# Editing a nanobody against Xylaria Ten1

The target is the CST complex subunit Ten1 from Xylaria.

Target sequence: MSNGPLPSERTLLSALCKKQIGDKVRFLGCVTDYSTHSGQITLKHRCPKEDGDIEALVDVNLLLKSLKSEQTDLGQWIHVIGYITFLNRTSSSSKITPRVGVQALVLWIARDLDLGTYEKSMLADAN

Starting nanobody, numbered sequentially like the target: EVQLVESGGGLVQAGGSLRLSCVASGITVETNIMAWYRQPPGNERDWVATIFGGRPYIADSVKGRFTVSRDNAKNTLYLQMNSLEPEDTATYYCWDTTNKIWGQGTLVTVSS

Here is the predicted structure of the unmutated complex.
Amino acid sequence: MSNGPLPSERTLLSALCKKQIGDKVRFLGCVTDYSTHSGQITLKHRCPKEDGDIEALVDVNLLLKSLKSEQTDLGQWIHVIGYITFLNRTSSSSKITPRVGVQALVLWIARDLDLGTYEKSMLADAN
Amino acid sequence: EVQLVESGGGLVQAGGSLRLSCVASGITVETNIMAWYRQPPGNERDWVATIFGGRPYIADSVKGRFTVSRDNAKNTLYLQMNSLEPEDTATYYCWDTTNKIWGQGTLVTVSS
């Protein structure tokens, strides 16, 4: 992509629930599910300082013709740039697993990922 | 200046249907991410539906009953509400995600 540097767009997956619908985000997550029916990848990234399990439901239907099988393998770490399409919070309900919808514009495999370094960088920016 | 004007609200009996409209000016509905929210009496605003690039996203609580659509020629966003229930009673708002602008809202009251 030809966009300039985007550190201010980088967001921990666990912080996506604090965004608004329509926000453009860039985040890293691990593939936990892929639904070929819906064209949806489920991503998670459990960060020690960000309690709670949040799922990013990533709509990849705009990318299907370029999507490689390796990008949807369970356990794969991928970066996503996209727009938030929904924030599915269960307020005072019994089960609270927040889900955030993202329409992917671009995704790519996080090659040579050092997860600890990534987390430290993102937590420093968040503070 | 961006303006969003909702209409189509009113009183309807349970089981009935209603179509809300949101006419936009100052933006193009086709190219923007547009959403519907609702605020039940005494409660916070809840997300109802989003449309992006013609793809709809619907809240679980109304999936199967509500649909979101647009008419690009009229620059209008729609919310079709079927099988209405009293818990659907709320003020419904159109939301422009790009400019962070709300419409004035249209009240929907569903009587039992």

All structures here are computer models, and every effect on binding is a prediction drawn from them, not a measurement.

## CDR2 and neighbouring CDR1

What does I33T+Y57E, spanning the binder's CDR1 and CDR2, do to the starting design?

Result: The predicted effect is negative, and the mutant cannot be placed reliably. In the starting design, Ile33 rests on the target's Tyr83, while Tyr57 hydrogen-bonds to the target's Asp59 and Gln103 and lies against Thr85 and Phe86. Glutamate removes the ring and would bring negative charge near Asp59, a plausible cause, though the more polar Thr33 may contribute. The starting design remains the running best.

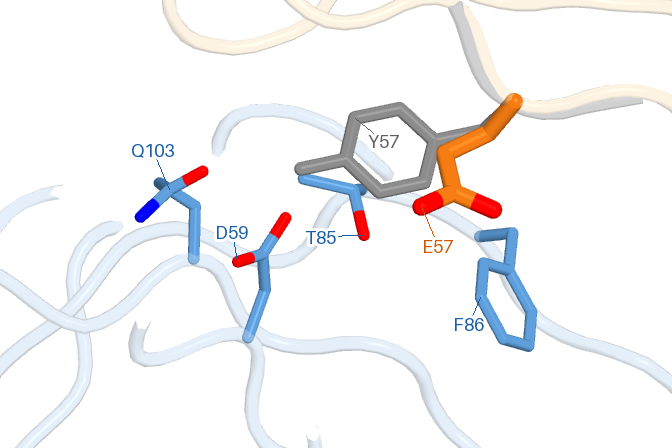
Y57E, laid onto the earlier pose near the target's Asp59, Thr85, Phe86 and Gln103, with the old side chain gray, the new one orange and target residues blue. Throughout, dashed lines are the polar contacts of just the one model drawn; the description keeps to bonds found in a majority of the models.

How does G53L+G54N, which replaces neighbouring glycines in CDR2, compare?

Result: This mutant is more likely to bind, by the model. Neither glycine has a lasting contact with the target. Leu53 now brushes the target's helical Leu62, while Asn54 stays clear. A little hydrophobic contact or a less flexible loop could explain the gain, but the edits are not tested separately. Both enter the running best.

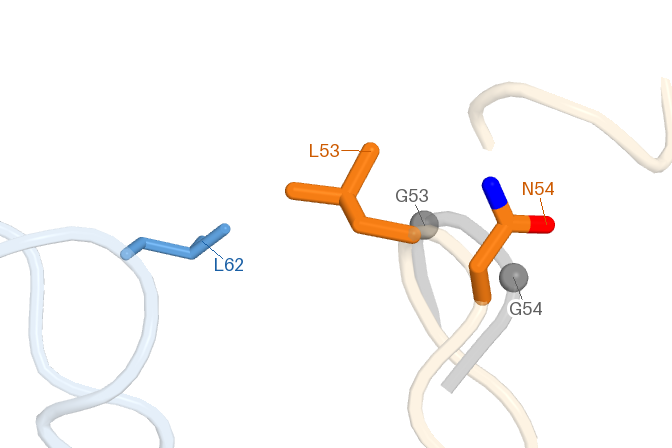
G53L+G54N beside the target's Leu62.

What happens with T50L, at the base of CDR2?

Result: The modelled interaction gets much weaker, with no dependable pose, and the edit is dropped. The binder's Thr50 sits against the target's Thr85 and hydrogen-bonds to its backbone. Leucine is larger and has no hydroxyl, so it probably both crowds this strand and leaves a backbone group without its partner.

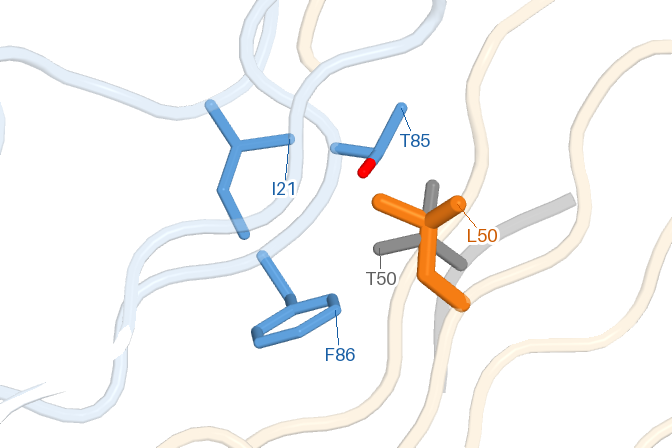
T50L near the target's Ile21, Thr85 and Phe86.

How does the CDR2 mutant F52P+R55N fare?

Result: The predicted effect is strongly negative, and the model settles on no convincing complex. In the running best, Phe52 presses against the target's Tyr83 and Gln103, and Arg55 forms a salt bridge with the target's Asp59 while leaning on Asn61. Proline removes the aromatic ring and constrains the backbone; asparagine is short and uncharged. Either could account for the loss, and neither is kept.

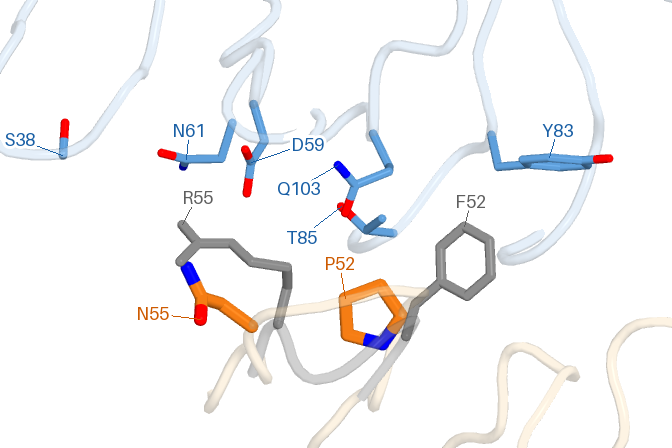
F52P+R55N near the target's Asp59, Asn61, Tyr83 and Gln103.

And what of R55S, with position 52 left as it is?

Result: The mutant is far less likely to bind, by the model, and its placement is uncertain. Here the loss of Arg55 is enough by itself. Serine can neither pair a charge with the target's Asp59 nor offer a long side chain to Asn61, suggesting that charge, reach or both matter. Arg55 stays.

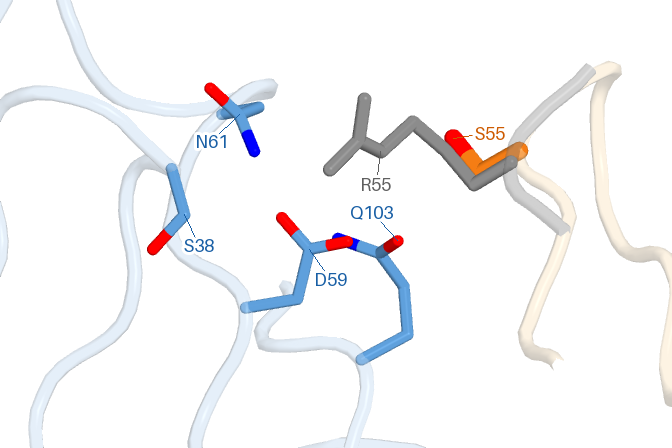
R55S near the target's Ser38, Asp59, Asn61 and Gln103.

What does T50K do at the base of CDR2?

Result: The modelled interaction becomes far weaker, again without a trustworthy pose. Lysine can donate hydrogen bonds, but its charged tip lies well beyond the position of threonine's hydroxyl. The close fit against the target's Thr85 probably leaves little room for it, so the running best keeps Thr50.

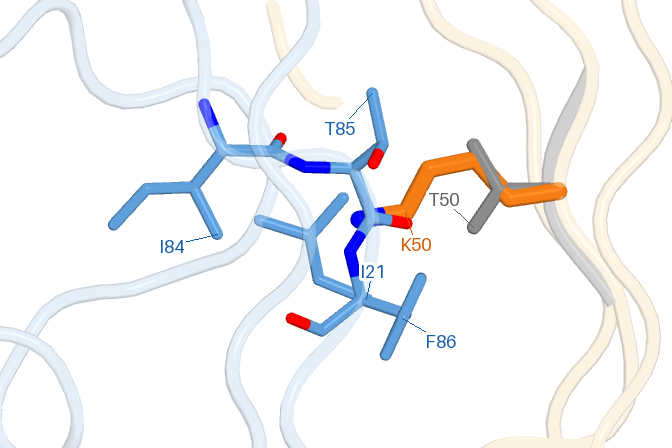
T50K, laid onto the earlier pose near the target's Ile21, Ile84, Thr85 and Phe86.

How does L53Y+Y57F, both in CDR2, compare with the running best?

Result: The predicted effect is negative, and the docking becomes uncertain. Tyr53 puts a bulky ring where leucine only grazes the target's Leu62. Phe57 lacks the hydroxyl that lets tyrosine hydrogen-bond to the target's Asp59 and Gln103. Crowding and lost polar contact are both possible causes, and the pair is set aside.

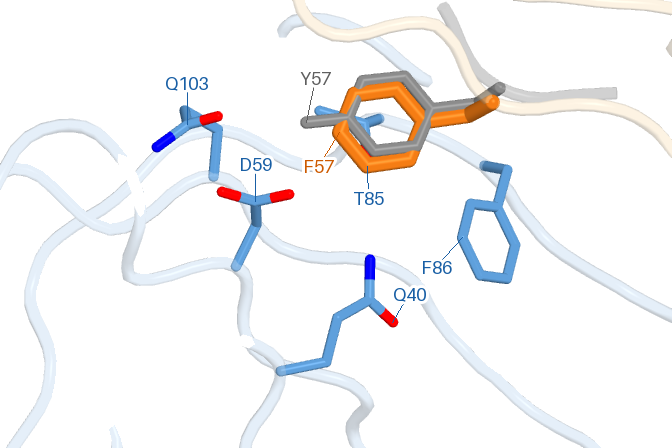
Y57F near the target's Asp59, Thr85, Phe86 and Gln103.

## CDR3 and the aromatic residues of CDR2

What follows from K100N, in CDR3?

Result: The modelled interaction gets stronger. Lys100 hydrogen-bonds to the target's Gln20 and forms a salt bridge with Asp23, whereas Asn100 has no persistent contact. Elsewhere, the backbone of the binder's Phe52 gains a hydrogen bond to the target's Gln103. Exposed salt bridges often contribute little, and releasing this one may let CDR2 seat better, though that link is an inference. K100N joins the running best.

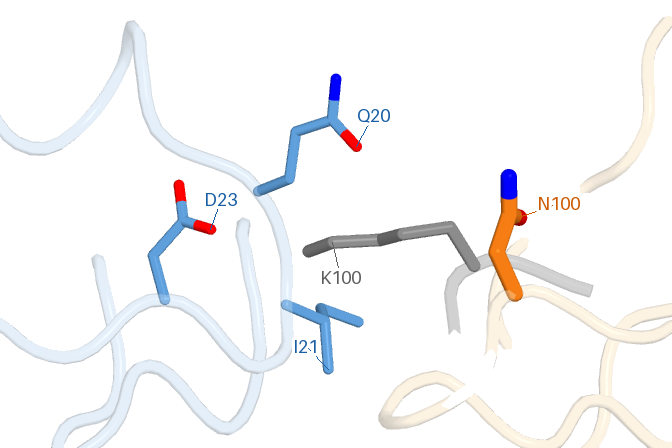
K100N near the target's Gln20, Ile21 and Asp23.

What is the effect of Y57P, in CDR2?

Result: By the model, this mutant is much less likely to bind, and no reliable pose emerges. Tyr57 covers the target's Asp59, Thr85 and Phe86 and hydrogen-bonds to Asp59 and Gln103. Proline offers neither that broad surface nor the hydroxyl, and it may also distort the binder's backbone. The edit is discarded.

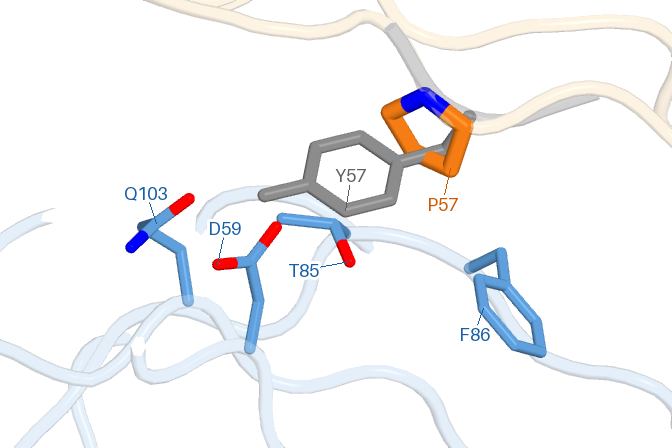
Y57P near the target's Asp59, Thr85, Phe86 and Gln103.

How does Y57F fare on its own?

Result: The predicted effect is negative, so Tyr57 is retained. Phenylalanine still lies against the target's Asp59, Thr85 and Phe86, but the hydrogen bonds to Asp59 and Gln103 vanish, as does the bond from the binder's Phe52 backbone to Gln103. The ring appears sufficient to hold the pose, with the hydroxyl adding a benefit in this background.

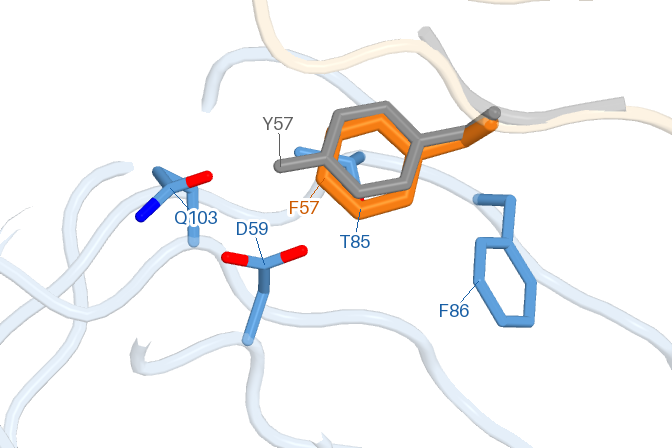
Y57F beside the target's Asp59, Thr85, Phe86 and Gln103.

What does I33N+F52I, spanning CDR1 and CDR2, produce?

Result: The modelled interaction is much weaker, and the binder has no well-defined placement. In the running best, Ile33 contacts the target's Gly22 and Tyr83, and Phe52 also rests on Tyr83, as well as on Gln103. Asparagine makes one position polar, while isoleucine swaps a flat ring for a branched chain. The nonpolar cover over Tyr83 probably suffers, though neither edit can be singled out. Both are dropped.

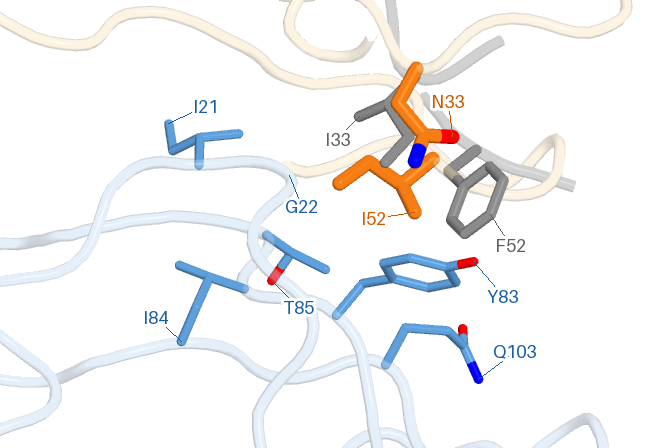
I33N+F52I near the target's Gly22, Tyr83 and Gln103.

## Across the three CDR loops

How does L53V+T97P, in CDR2 and CDR3, compare?

Result: The mutant is less likely to bind, by the model. Leu53 by now sits firmly against the target's Leu62, while the shorter valine only skims Leu62 and Gln103. Pro97 keeps the contact that threonine makes with the target's Ile21. Looser packing at position 53 or a constrained CDR3 backbone could be responsible, and the running best is unchanged.

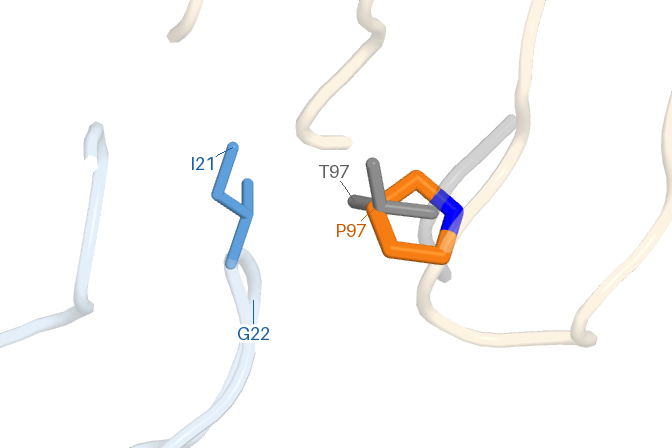
T97P beside the target's Ile21 and Gly22.

What about I33V+T97S, which shortens a side chain in each of CDR1 and CDR3?

Result: The predicted effect is positive, and both edits are carried forward. Val33 preserves isoleucine's contacts with the target's Gly22 and Tyr83. Ser97 only lightly touches Ile21 and Gly22, where threonine rests on Ile21. Meanwhile the binder's Trp95 comes against Ile21, and its framework Tyr37 loses that contact. The smaller side chains may let this patch repack, but the credit belongs to the pair.

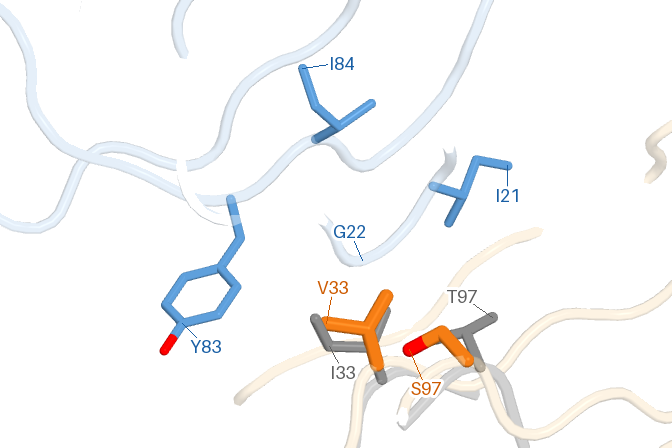
I33V+T97S near the target's Ile21, Gly22, Tyr83 and Ile84.

What happens with Y57F+N99T, in CDR2 and CDR3?

Result: The predicted effect is roughly neutral, and the mutant is not adopted. Phe57 again keeps the ring's packing while the hydrogen bonds to the target's Asp59 and Gln103 are lost, including the one from the Phe52 backbone. The binder's position 99 stays off the target with either side chain. The contacts do not explain why this fares better than Y57F alone; Thr99 or the changed background may compensate, so the hydroxyl is not always essential.

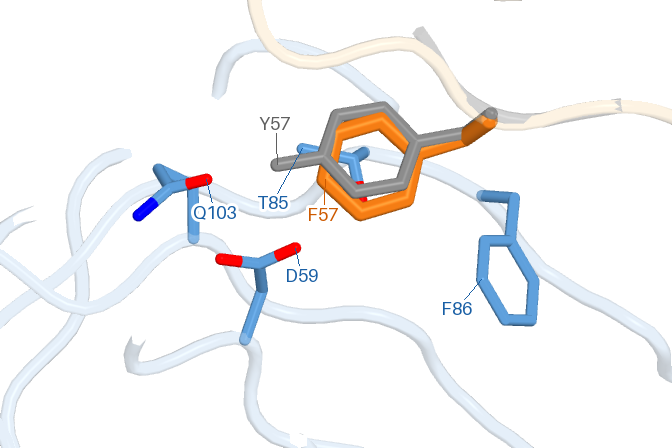
Y57F near the target's Asp59, Thr85, Phe86 and Gln103.

How does F52W, one aromatic residue for another in CDR2, turn out?

Result: The modelled interaction weakens sharply, leaving no credible pose. Phe52 fits against the target's Tyr83 and Gln103, with its backbone bonded to Gln103. Tryptophan's larger ring system probably cannot occupy that space without shifting the loop. Together with the proline and isoleucine mutants, this suggests that shape matters beyond hydrophobicity, and Phe52 stays.

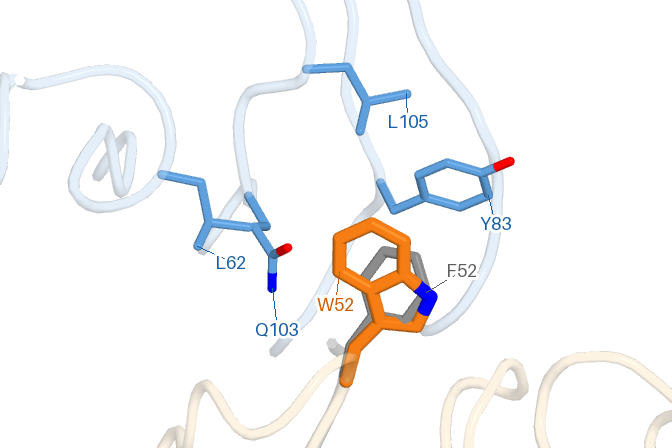
F52W, laid onto the earlier pose near the target's Leu62, Tyr83, Gln103 and Leu105.

## CDR1 and the base of CDR2

What does the charge reversal E30R do in CDR1?

Result: The mutant is about as likely to bind as the running best, by the model. Neither glutamate nor arginine holds a contact with the target here, so the charge probably faces solvent and matters little. The edit is not taken up.

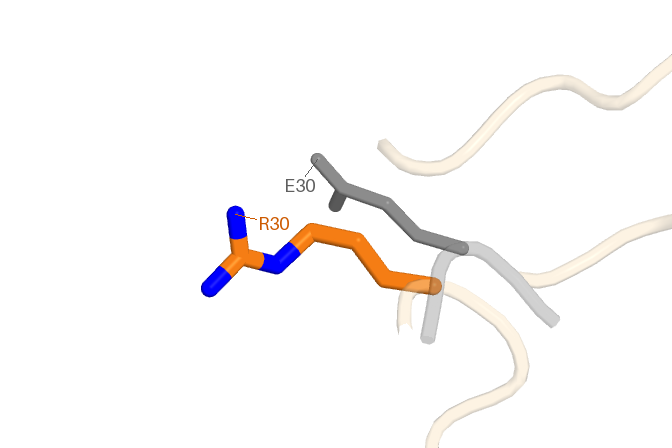
E30R, with no target residue close enough to be drawn.

How does T28I+N32R, also in CDR1, fare?

Result: The modelled interaction is essentially unchanged. Neither position engages the target before or after the edits, so the added hydrophobic surface and positive charge apparently find no partner. The running best keeps Thr28 and Asn32.

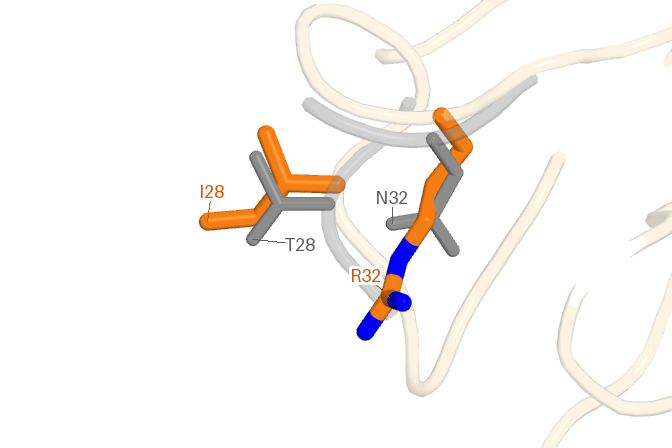
T28I+N32R, with no target residue near enough to appear.

What comes of V33A+T50I, in CDR1 and CDR2?

Result: The predicted effect is strongly negative, and the complex cannot be modelled with confidence. Alanine offers less surface than Val33 to the target's Gly22 and Tyr83. Isoleucine branches like threonine but is larger and lacks the hydroxyl for bonding to the target's Thr85 backbone. The other mutants at position 50 make T50I a likely cause, although V33A may add to it. Neither is kept.

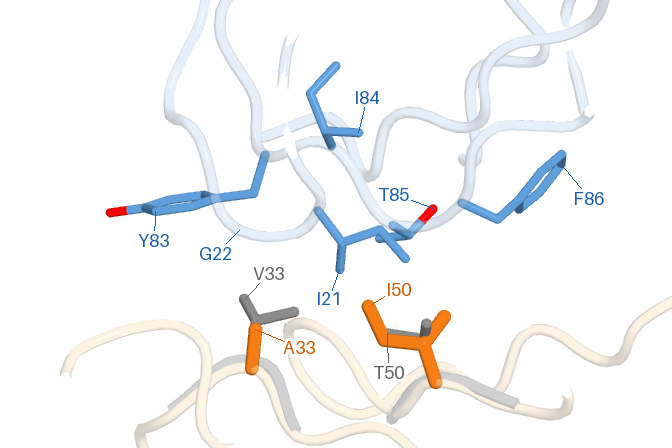
V33A+T50I, laid onto the earlier pose near the target's Gly22, Tyr83, Thr85 and Phe86.

What does the polar edit T50N do?

Result: This mutant is far less likely to bind, by the model, and is set aside. It docks in a different pose, where Asn50 has left the target's Thr85 and merely grazes Trp77 and Leu115. Polarity alone seems insufficient: like leucine, lysine and isoleucine, asparagine probably cannot reproduce threonine's compact fit and hydrogen-bond geometry.

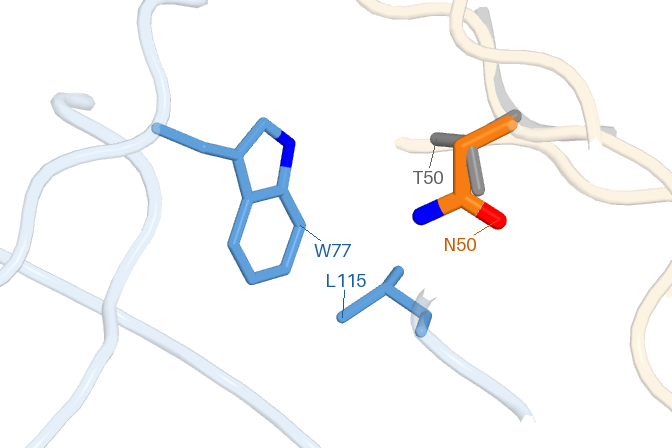
T50N near the target's Trp77 and Leu115, with the old binder laid onto the new pose.

## What the predictions favor on Ten1

The best design overall carries I33V+G53L+G54N+T97S+K100N. By the model, it is far more likely to bind than the starting design, although its predicted interface is only moderately confident.

Its sequence: EVQLVESGGGLVQAGGSLRLSCVASGITVETNVMAWYRQPPGNERDWVATIFLNRPYIADSVKGRFTVSRDNAKNTLYLQMNSLEPEDTATYYCWDSTNNIWGQGTLVTVSS

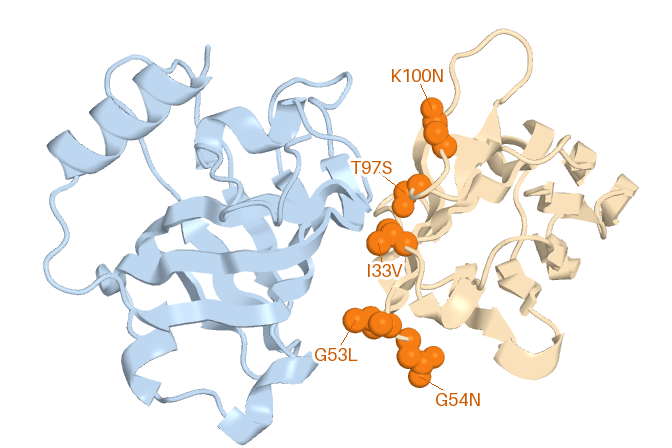
The whole final complex, with the target pale blue, the binder pale orange and the side chains that differ from the start as orange spheres.

The predictions favor a binder whose CDR2 fits closely against the target's strands. They call for compact, hydroxyl-bearing Thr50 at the target's Thr85, Phe52 against Tyr83 and Gln103, and long, positive Arg55 at Asp59. Position 57 needs an aromatic ring over Thr85 and Phe86, with tyrosine the safer choice because it also hydrogen-bonds to Asp59 and Gln103.

Around this core, the favored binder has Leu53 against the target's Leu62, nonpolar Val33 over Gly22 and Tyr83, small Ser97 and neutral Asn100. The edits at 33, 53 and 97 are supported only in pairs. The binder's Trp47 rests on the target's Ile21 and Phe86, Trp95 on Ile21, and Asp60 forms a salt bridge with the target's Arg99, though none of these is tested by an edit. Binder positions 28, 30 and 32 appear tolerant but offer no predicted gain.

The predictions argue against larger side chains at 50, a bulkier or nonaromatic residue at 52, a short uncharged one at 55, and proline or negative charge at 57. They also caution against keeping a salt bridge for its own sake: the one to the target's Asp59 appears central, while the modelled interaction gets stronger when the one to Asp23 is given up.